The target was a TIGR00725 family protein from Bacillota, possibly a single domain of it. Its binding site comprised helical surfaces and adjoining loops, and the binder was a nanobody.

Target sequence: MKIMIAGAWDETNENLLSSAFQIAKVAAEKKHIIITGGGTGIPNSATHGALAVNGISIAYSNEGHCEGGHEPATFRVATEMGWDGRSVLAVKSSDLLIVIGGCNGTLNEITLAYLNNIPIWVLEDSSEMICRLKNFLYEGKYIDKRKNVEIEFFNSAQSMIEKLNSKNILQN

Starting nanobody: QVQLVESGGGLVQAGGSLRLSCAASGFTVKKRQFYWYRQAPGKEREWVAAILNSGGLTEYADSVKGRFTISRDNAKNTVYLQMNSLKPEDTAVYYCYVDYGKDYWGQGTQVTVSA

Here is the predicted structure of the unmutated complex.
């Protein structure tokens, strides 16, 4: 699968950063491809997680830049689509969106995944935006009454890792 | 102003040991992910080791696993790379790297391992 790992480029919480590293490492060990929006923070940590096991990663950079992080992504795509346009390409290239913290840019990526029926896994309580989103959801798991995809909350990085190691990763 | 300064490089015979230091200024090393990279002549810069959290969670490239140890000393605001059982293929310029809102690299320190 192609798995996008999304979160804040300016993230400083060491537990969130290490979670991104470990989740990406396990996914890459299972031969999944790691997708990020490039740059620093959560994307940088996820890219290094994939690198730790010689995994494949793709960074979709905004307009002509790989801003911030020295990411050793296997492939770097200079989209020149701006921050929001880059997110459309990255999300729509993915089979699964994993969310670790983040603010409005990450919320945009969540709604893009929802509109495209891409499964969404969220590290529970990983940011104020995520806590507020959790309380917003229809029936605790859908963005709206259409029920396109369930937003699945995980109480720890370890529980996400356990599901990545299971044979039934994606469920409809 | 964020700055990283490496030291401790030098010439050593195969099987020897060196300890590299990365002194940080302008921020605290506590709770930051730190990385050591190296670049051999004519090659791309490659990742070597990471320290991921204040609890001492670490990761290593396969080529150095079991021989190198990354650590930090918060009191000295310094990150270390202990390199044991050195091999000629470890010869490179070693850089420390931190992600602190953007990329910060040290200037590098040369390690040369003779046969």
């Amino acid at each position: 699968m192609k798995i996008m790992i999304a979160g804040a480029w300016d993230e400083t919480n060491e537990n969130l950063l290490s979670s991104a590293f470990q989740i990406a490492k396990v996914a890459a060990e299972k031969k999944h491809i790691i997708i990020t929006g490039g740059g620093t923070g959560i994307p940088n940590s996820a890219t290094h997680g994939a690198l730790a096991v010689n995994g494949i990663s793709i960074a979709y950079s905004n307009e002509g830049h790989c801003e911030g992080g020295h990411e050793p992504a296997t492939f770097r795509v200079a989209t020149e689509m701006g921050w929001d346009g880059r997110s459309v390409l990255a999300v729509k290239s993915s089979d699964l969106l994993i969310v670790i913290g983040g603010c409005n840019g990450t919320l945009n990526e969540i709604t893009l995944a929802y509109l495209n029926n891409i499964p969404i896994w969220v590290l529970e309580d990983s940011s104020e935006m995520i806590c507020r989103l959790k309380n917003f959801l229809y029936e605790g798991k859908y963005i709206d009454k259409r029920k396109n995809v369930e937003i699945e909350f995980f109480n720890s990085a370890q529980s996400m890792i356990e599901k990545l190691n299971s044979k039934n990763i994606l469920q409809n | 102003q964020v700055q990283l300064v490496e030291s401790g490089g030098g010439l050593v015979q195969a099987g020897g040991s060196l300890r590299l230091s990365c002194a940080a200024s302008g921020f605290t090393v506590k709770k930051r992910q730190f990385y050591w990279y190296r670049q051999a002549p004519g090659k791309e810069r490659e990742w070597v080791a990471a320290i991921l959290n204040s609890g001492g969670l670490t990761e290593y490239a396969d080529s150095v696993k079991g021989r190198f140890t990354i650590s930090r000393d918060n009191a000295k605001n310094t990150v270390y790379l202990q390199m044991n059982s050195l091999k000629p293929e470890d010869t490179a310029v070693y850089y420390c790297y931190v992600d602190y809102g953007k990329d910060y690299w040290g200037q590098g320190t040369q390690v040369t391992v003779s046969a």

Numbering is sequential along each chain, not by an antibody scheme. All structures and binding outcomes were computed, and none was checked by experiment.

Initially, the binder's CDR1 met target Glu14, Leu17, Ser45 and His48; CDR2 met Glu14, Phe21, Gln22 and Lys25; and CDR3 met Thr40, Gly41, Asn44 and His70. Each design was compared with the parent sequence, the best obtained up to that point. Changed residues are always the binder's.

## Design 1

With isoleucine in place of Leu52, alanine in place of Asp99 and proline in place of Asp103, the target was predicted to find the binder a looser partner. Ile52 kept contact with target Phe21, but the CDR3 aspartates' hydrogen bonds to target Asn44 and the Gly41 and His70 backbones disappeared. New packing elsewhere apparently could not compensate.

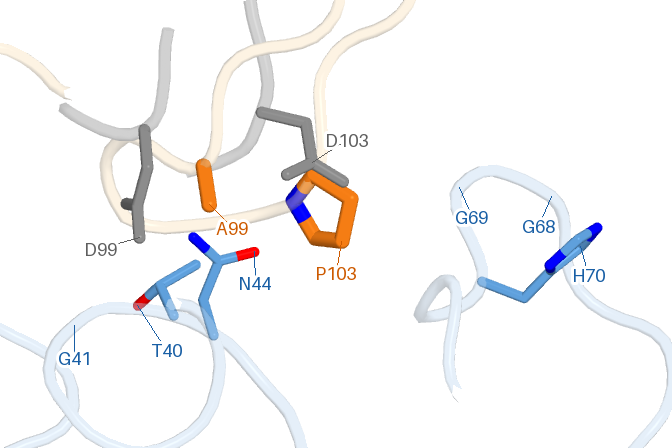
Ala99 and Pro103 near target Thr40, Gly41, Asn44 and His70, with old side chains gray, new ones orange and target residues blue. In every panel, a dashed line is a polar contact in that particular model; a bond that most other predictions lack is treated as absent in the text.

## Design 2

Phenylalanine in place of Tyr35, glutamate in place of Ser54 and serine in place of Gly101 gave much weaker predicted binding. No reliable complex emerged. Tyr35 had rested against target His48, and Ser54 had hydrogen-bonded to target Glu14, which a glutamate might repel.

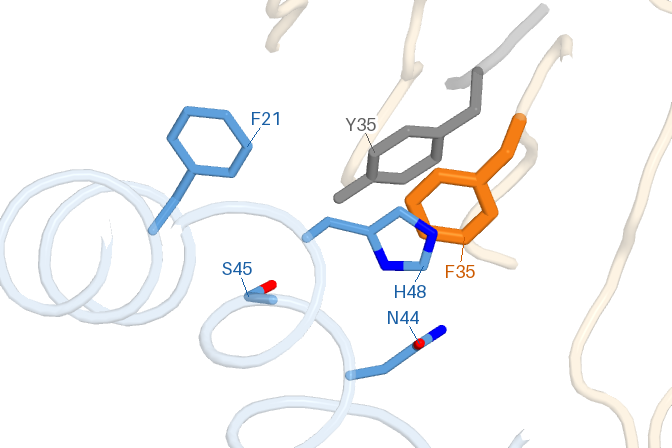
Phe35 with target Phe21, Asn44, Ser45 and His48.

## Design 3

Swapping in tyrosine in place of Asp99, alanine in place of Gly101 and tryptophan in place of Asp103 left a far weaker predicted binder. Its position was uncertain. Bulky rings may have fitted poorly where the small carboxylates had hydrogen-bonded to target Gly41, Asn44 and His70.

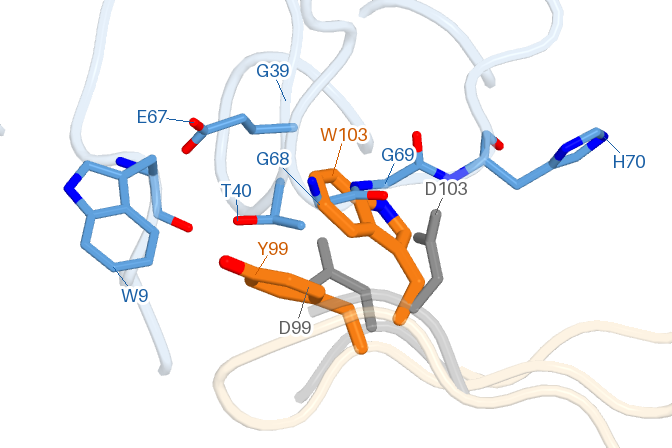
Tyr99 and Trp103, superimposed on the parent's pose, near target Trp9, Thr40 and His70.

## Design 4

The complex with methionine in place of Gln33, threonine in place of Tyr35 and leucine in place of Lys102 was predicted to be much looser. No dependable arrangement was found. Methionine could not reproduce Gln33's hydrogen bonds to target Ser45 and the Leu17 backbone, and threonine offered His48 no ring.

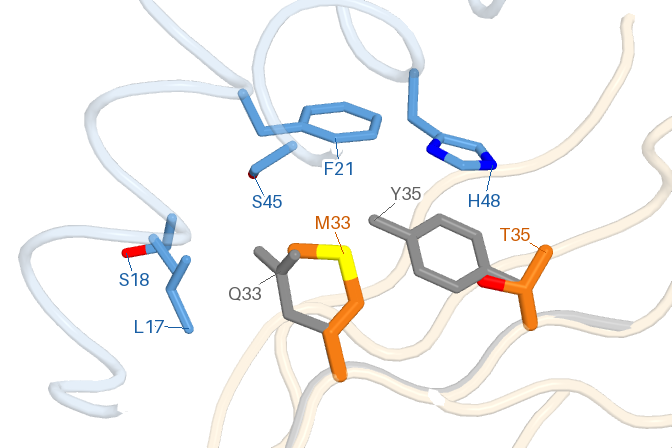
Met33 and Thr35, superimposed on the parent's pose, near target Leu17, Ser45 and His48.

## Design 5

Introducing tryptophan in place of Tyr35, aspartate in place of Glu59 and asparagine in place of Gly101 made predicted binding far weaker. The binder was not placed convincingly. Tryptophan may have crowded target His48, while the shorter aspartate may have missed Glu59's salt bridge to target Lys25.

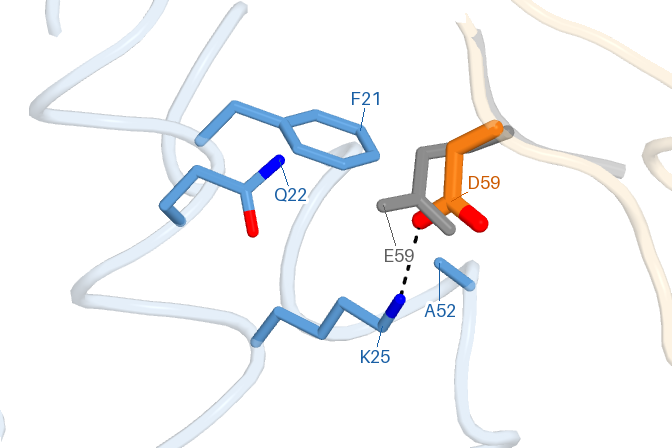
Asp59 with target Phe21, Gln22, Lys25 and Ala52.

## Design 6

With phenylalanine in place of Lys31, alanine in place of Ser54 and arginine in place of Lys102, the modelled hold loosened greatly. The binding geometry was unresolved. Lys31 and Ser54 had both contacted target Glu14, an acid probably ill served by nonpolar neighbours.

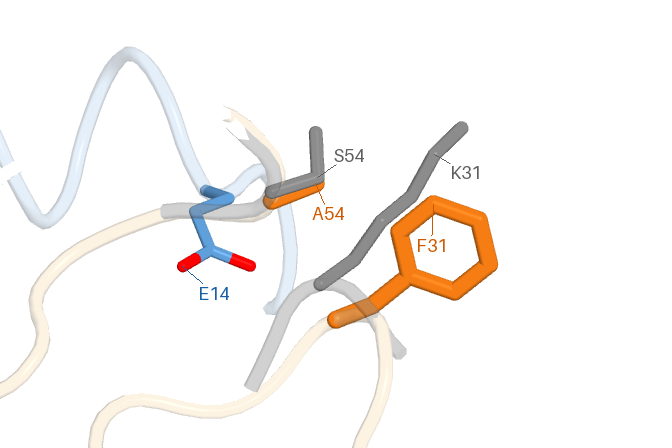
Phe31 and Ala54 with target Glu14.

## Design 7

Given aspartate in place of Asn53, asparagine in place of Tyr100 and lysine in place of Gly101, the binder became a tighter predicted partner. Gly101 had only grazed target Trp9 and Thr40, whereas Lys101 reached Asp10, plausibly aided by their opposite charges. Asp53 had less contact with target Glu14, and position 100 still made no lasting contact. The changes' individual contributions were unknown, and all were carried into the new parent sequence.

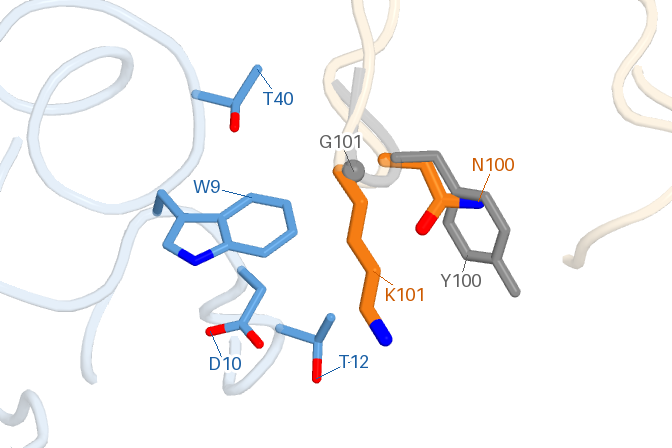
Asn100 and Lys101 near target Trp9, Asp10, Thr12 and Thr40.

## Design 8

Phenylalanine in place of Tyr35, alanine in place of Leu52 and glutamate in place of Asp103 were predicted to bind much more weakly than the parent sequence. No trustworthy complex resulted. Alanine probably covered less of target Phe21 than leucine had, and Tyr35 again lost its hydroxyl beside target His48.

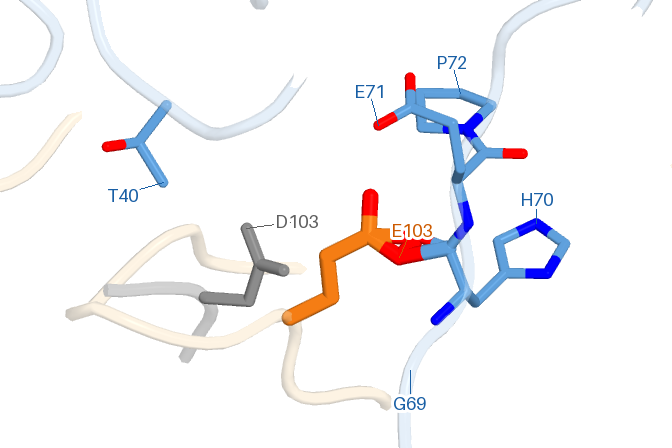
Glu103 with target Thr40, Gly69, His70, Glu71 and Pro72.

## Design 9

Glutamine in place of Arg32, histidine in place of Tyr35 and phenylalanine in place of Leu52 left a much weaker predicted binder. His35 still met target His48, and Phe52 spread from Phe21 onto Leu17 and Ser18. However, the binder shifted, separating its Tyr37 from target His70 and its Lys101 from Asp10. The larger ring at 52 may have displaced it.

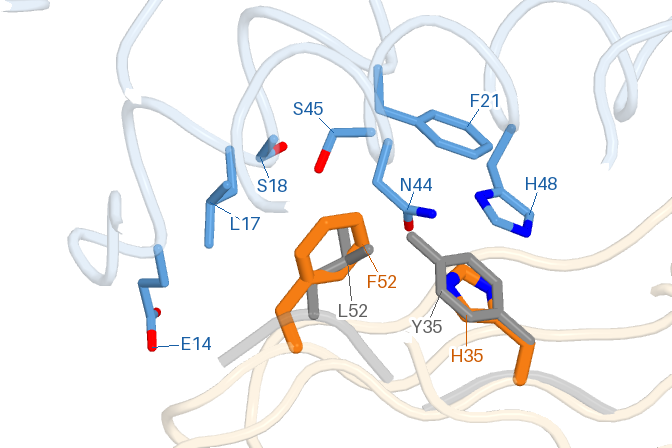
His35 and Phe52 near target Leu17, Ser18, Phe21 and His48, with the parent superimposed on this design's pose.

## Design 10

The complex with aspartate in place of both Gly55 and Gly56, and glutamate in place of Leu57, was predicted to be tighter. Neither aspartate made steady contact, and Glu57, like leucine, only brushed target Ser18 and Gln22. The benefit therefore seemed indirect, perhaps from CDR2 settling differently. Binder Gln33 and Asp53 gained hydrogen bonds to target Ser18, and Glu59 reached target Ala52, although Ser54 lost its bonds to Glu14. This design became the parent sequence.

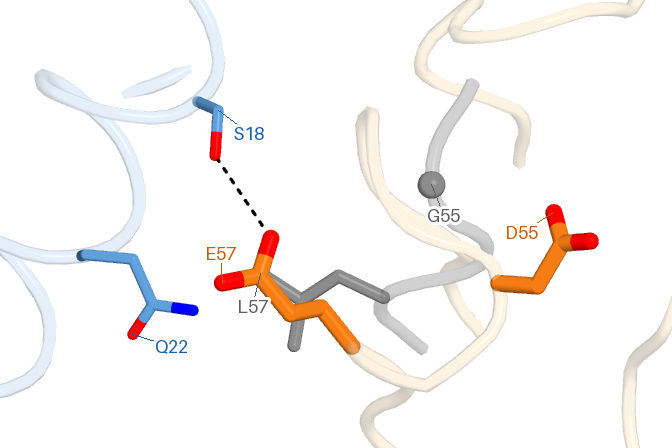
Asp55 and Glu57 with target Ser18 and Gln22.

## Design 11

Introducing asparagine in place of Arg32, arginine in place of Ala50 and lysine in place of Glu57 greatly weakened predicted binding. Arg32's salt bridge to target Glu14 vanished, and the binder adopted another orientation. Ala50 had sat against target Phe21, where arginine probably lacked room; Arg50 instead skimmed Gly68 and Gly69.

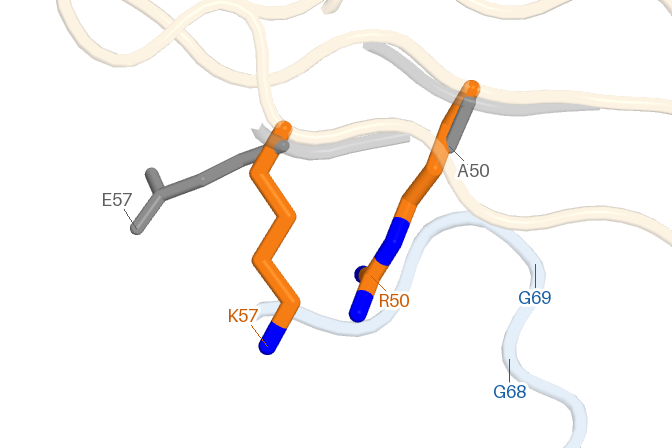
Arg50 and Lys57 with target Gly68 and Gly69, the parent superimposed on this design's pose.

## Design 12

With arginine in place of Tyr35, proline in place of Asp53 and glutamate in place of Asp99, the computed hold loosened sharply. No credible placement was obtained. Proline removed the carboxylate at target Ser18, and the longer glutamate may have overshot Gly41 and Asn44.

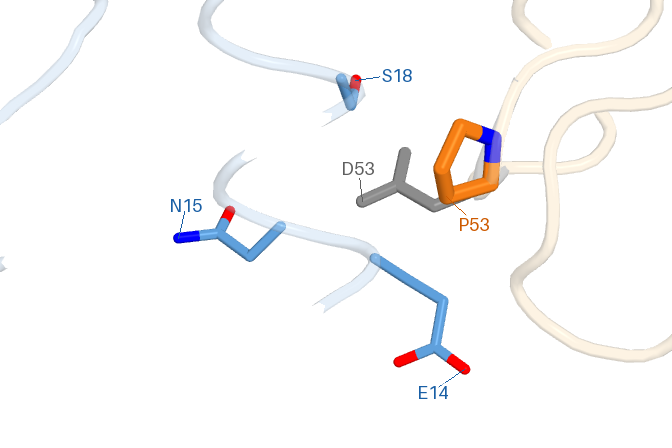
Pro53, superimposed on the parent's pose, near target Glu14, Asn15 and Ser18.

## Design 13

Aspartate in place of Glu59 and glutamate in place of both Lys101 and Asp103 made the binder a far looser predicted partner. The complex was poorly defined. Charge reversal at 101 probably opposed target Asp10, while altered side-chain lengths may have disturbed bonds to Lys25 and His70.

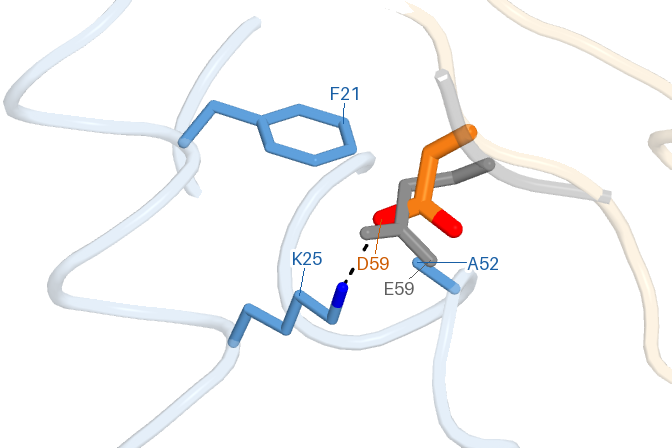
Asp59 with target Phe21, Lys25 and Ala52.

## Design 14

Isoleucine in place of Gln33, asparagine in place of Tyr35 and glutamine in place of Glu57 gave much weaker computed binding. Ile33 still touched target Leu17 but lost the hydrogen bonds to Ser18 and Ser45. Asn35 scarcely reached target His48, and binder Asp103 lost its bond to His70. Nonpolar contact alone seemed insufficient at 33.

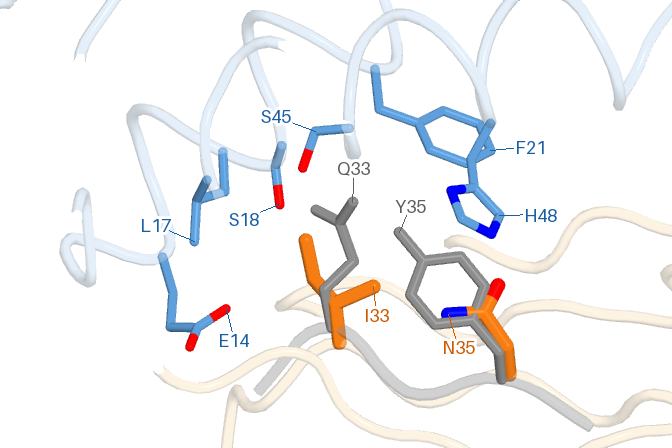
Ile33 and Asn35 near target Leu17, Ser18, Ser45 and His48.

## Design 15

Swapping in asparagine in place of Glu57, leucine in place of Lys101 and histidine in place of Asp103 left a far weaker predicted binder. Leu101 met target Trp9 and Asp10 without a complementary charge, and His103 traded target His70 for Thr40, Gly69 and Glu71. Binder Ser54 regained its bonds to Glu14, but those from Gln33 and Asp53 to Ser18 were lost, apparently a poor exchange.

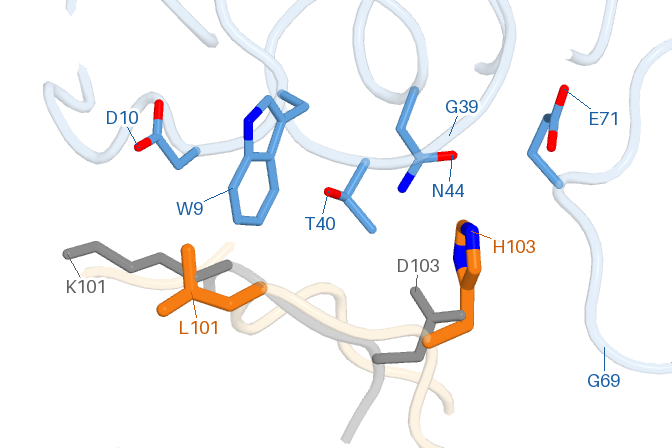
Leu101 and His103 near target Trp9, Asp10, Thr40, Gly69 and Glu71.

## Final sequence and target preferences

Design 10, which included the changes from design 7, was best overall. Its modelled interface was confident, and its predicted binding far exceeded that of the starting nanobody.

Final nanobody: QVQLVESGGGLVQAGGSLRLSCAASGFTVKKRQFYWYRQAPGKEREWVAAILDSDDETEYADSVKGRFTISRDNAKNTVYLQMNSLKPEDTAVYYCYVDNKKDYWGQGTQVTVSA

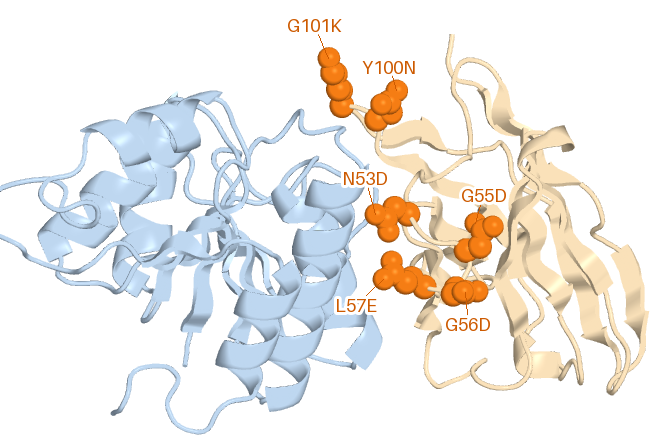
The final complex, with the target pale blue, the binder pale orange and side chains differing from the start as orange spheres.

Because changes were always combined, preferences at single positions remained inferences. On the helices, the predictions favored a hydrogen-bonding glutamine at 33 for target Ser18 and Ser45, and tyrosine at 35 for His48; every design replacing that tyrosine fared much worse. Target Phe21 suited small Ala50 and medium-sized, nonpolar Leu52. Unchanged framework residues supported the interface, with Tyr37 at target His48, Trp47 at Leu51 and Ala52, and Trp105 at His70.

The predictions also favored matched charges: Lys31 and Arg32 near target Glu14, Lys101 near Asp10, and a full-length glutamate at 59 for Lys25. Aspartates suited 53 for target Ser18, 99 for Gly41 and Asn44, and 103 for His70. Binder Tyr97 also bonded to Asn44, and acids were favored at peripheral positions 55 to 57. The changes to avoid were bulk at 50, 52 or 99, altered acid lengths at 59, 99 or 103, and trading hydrogen bonds or complementary charges for nonpolar contact.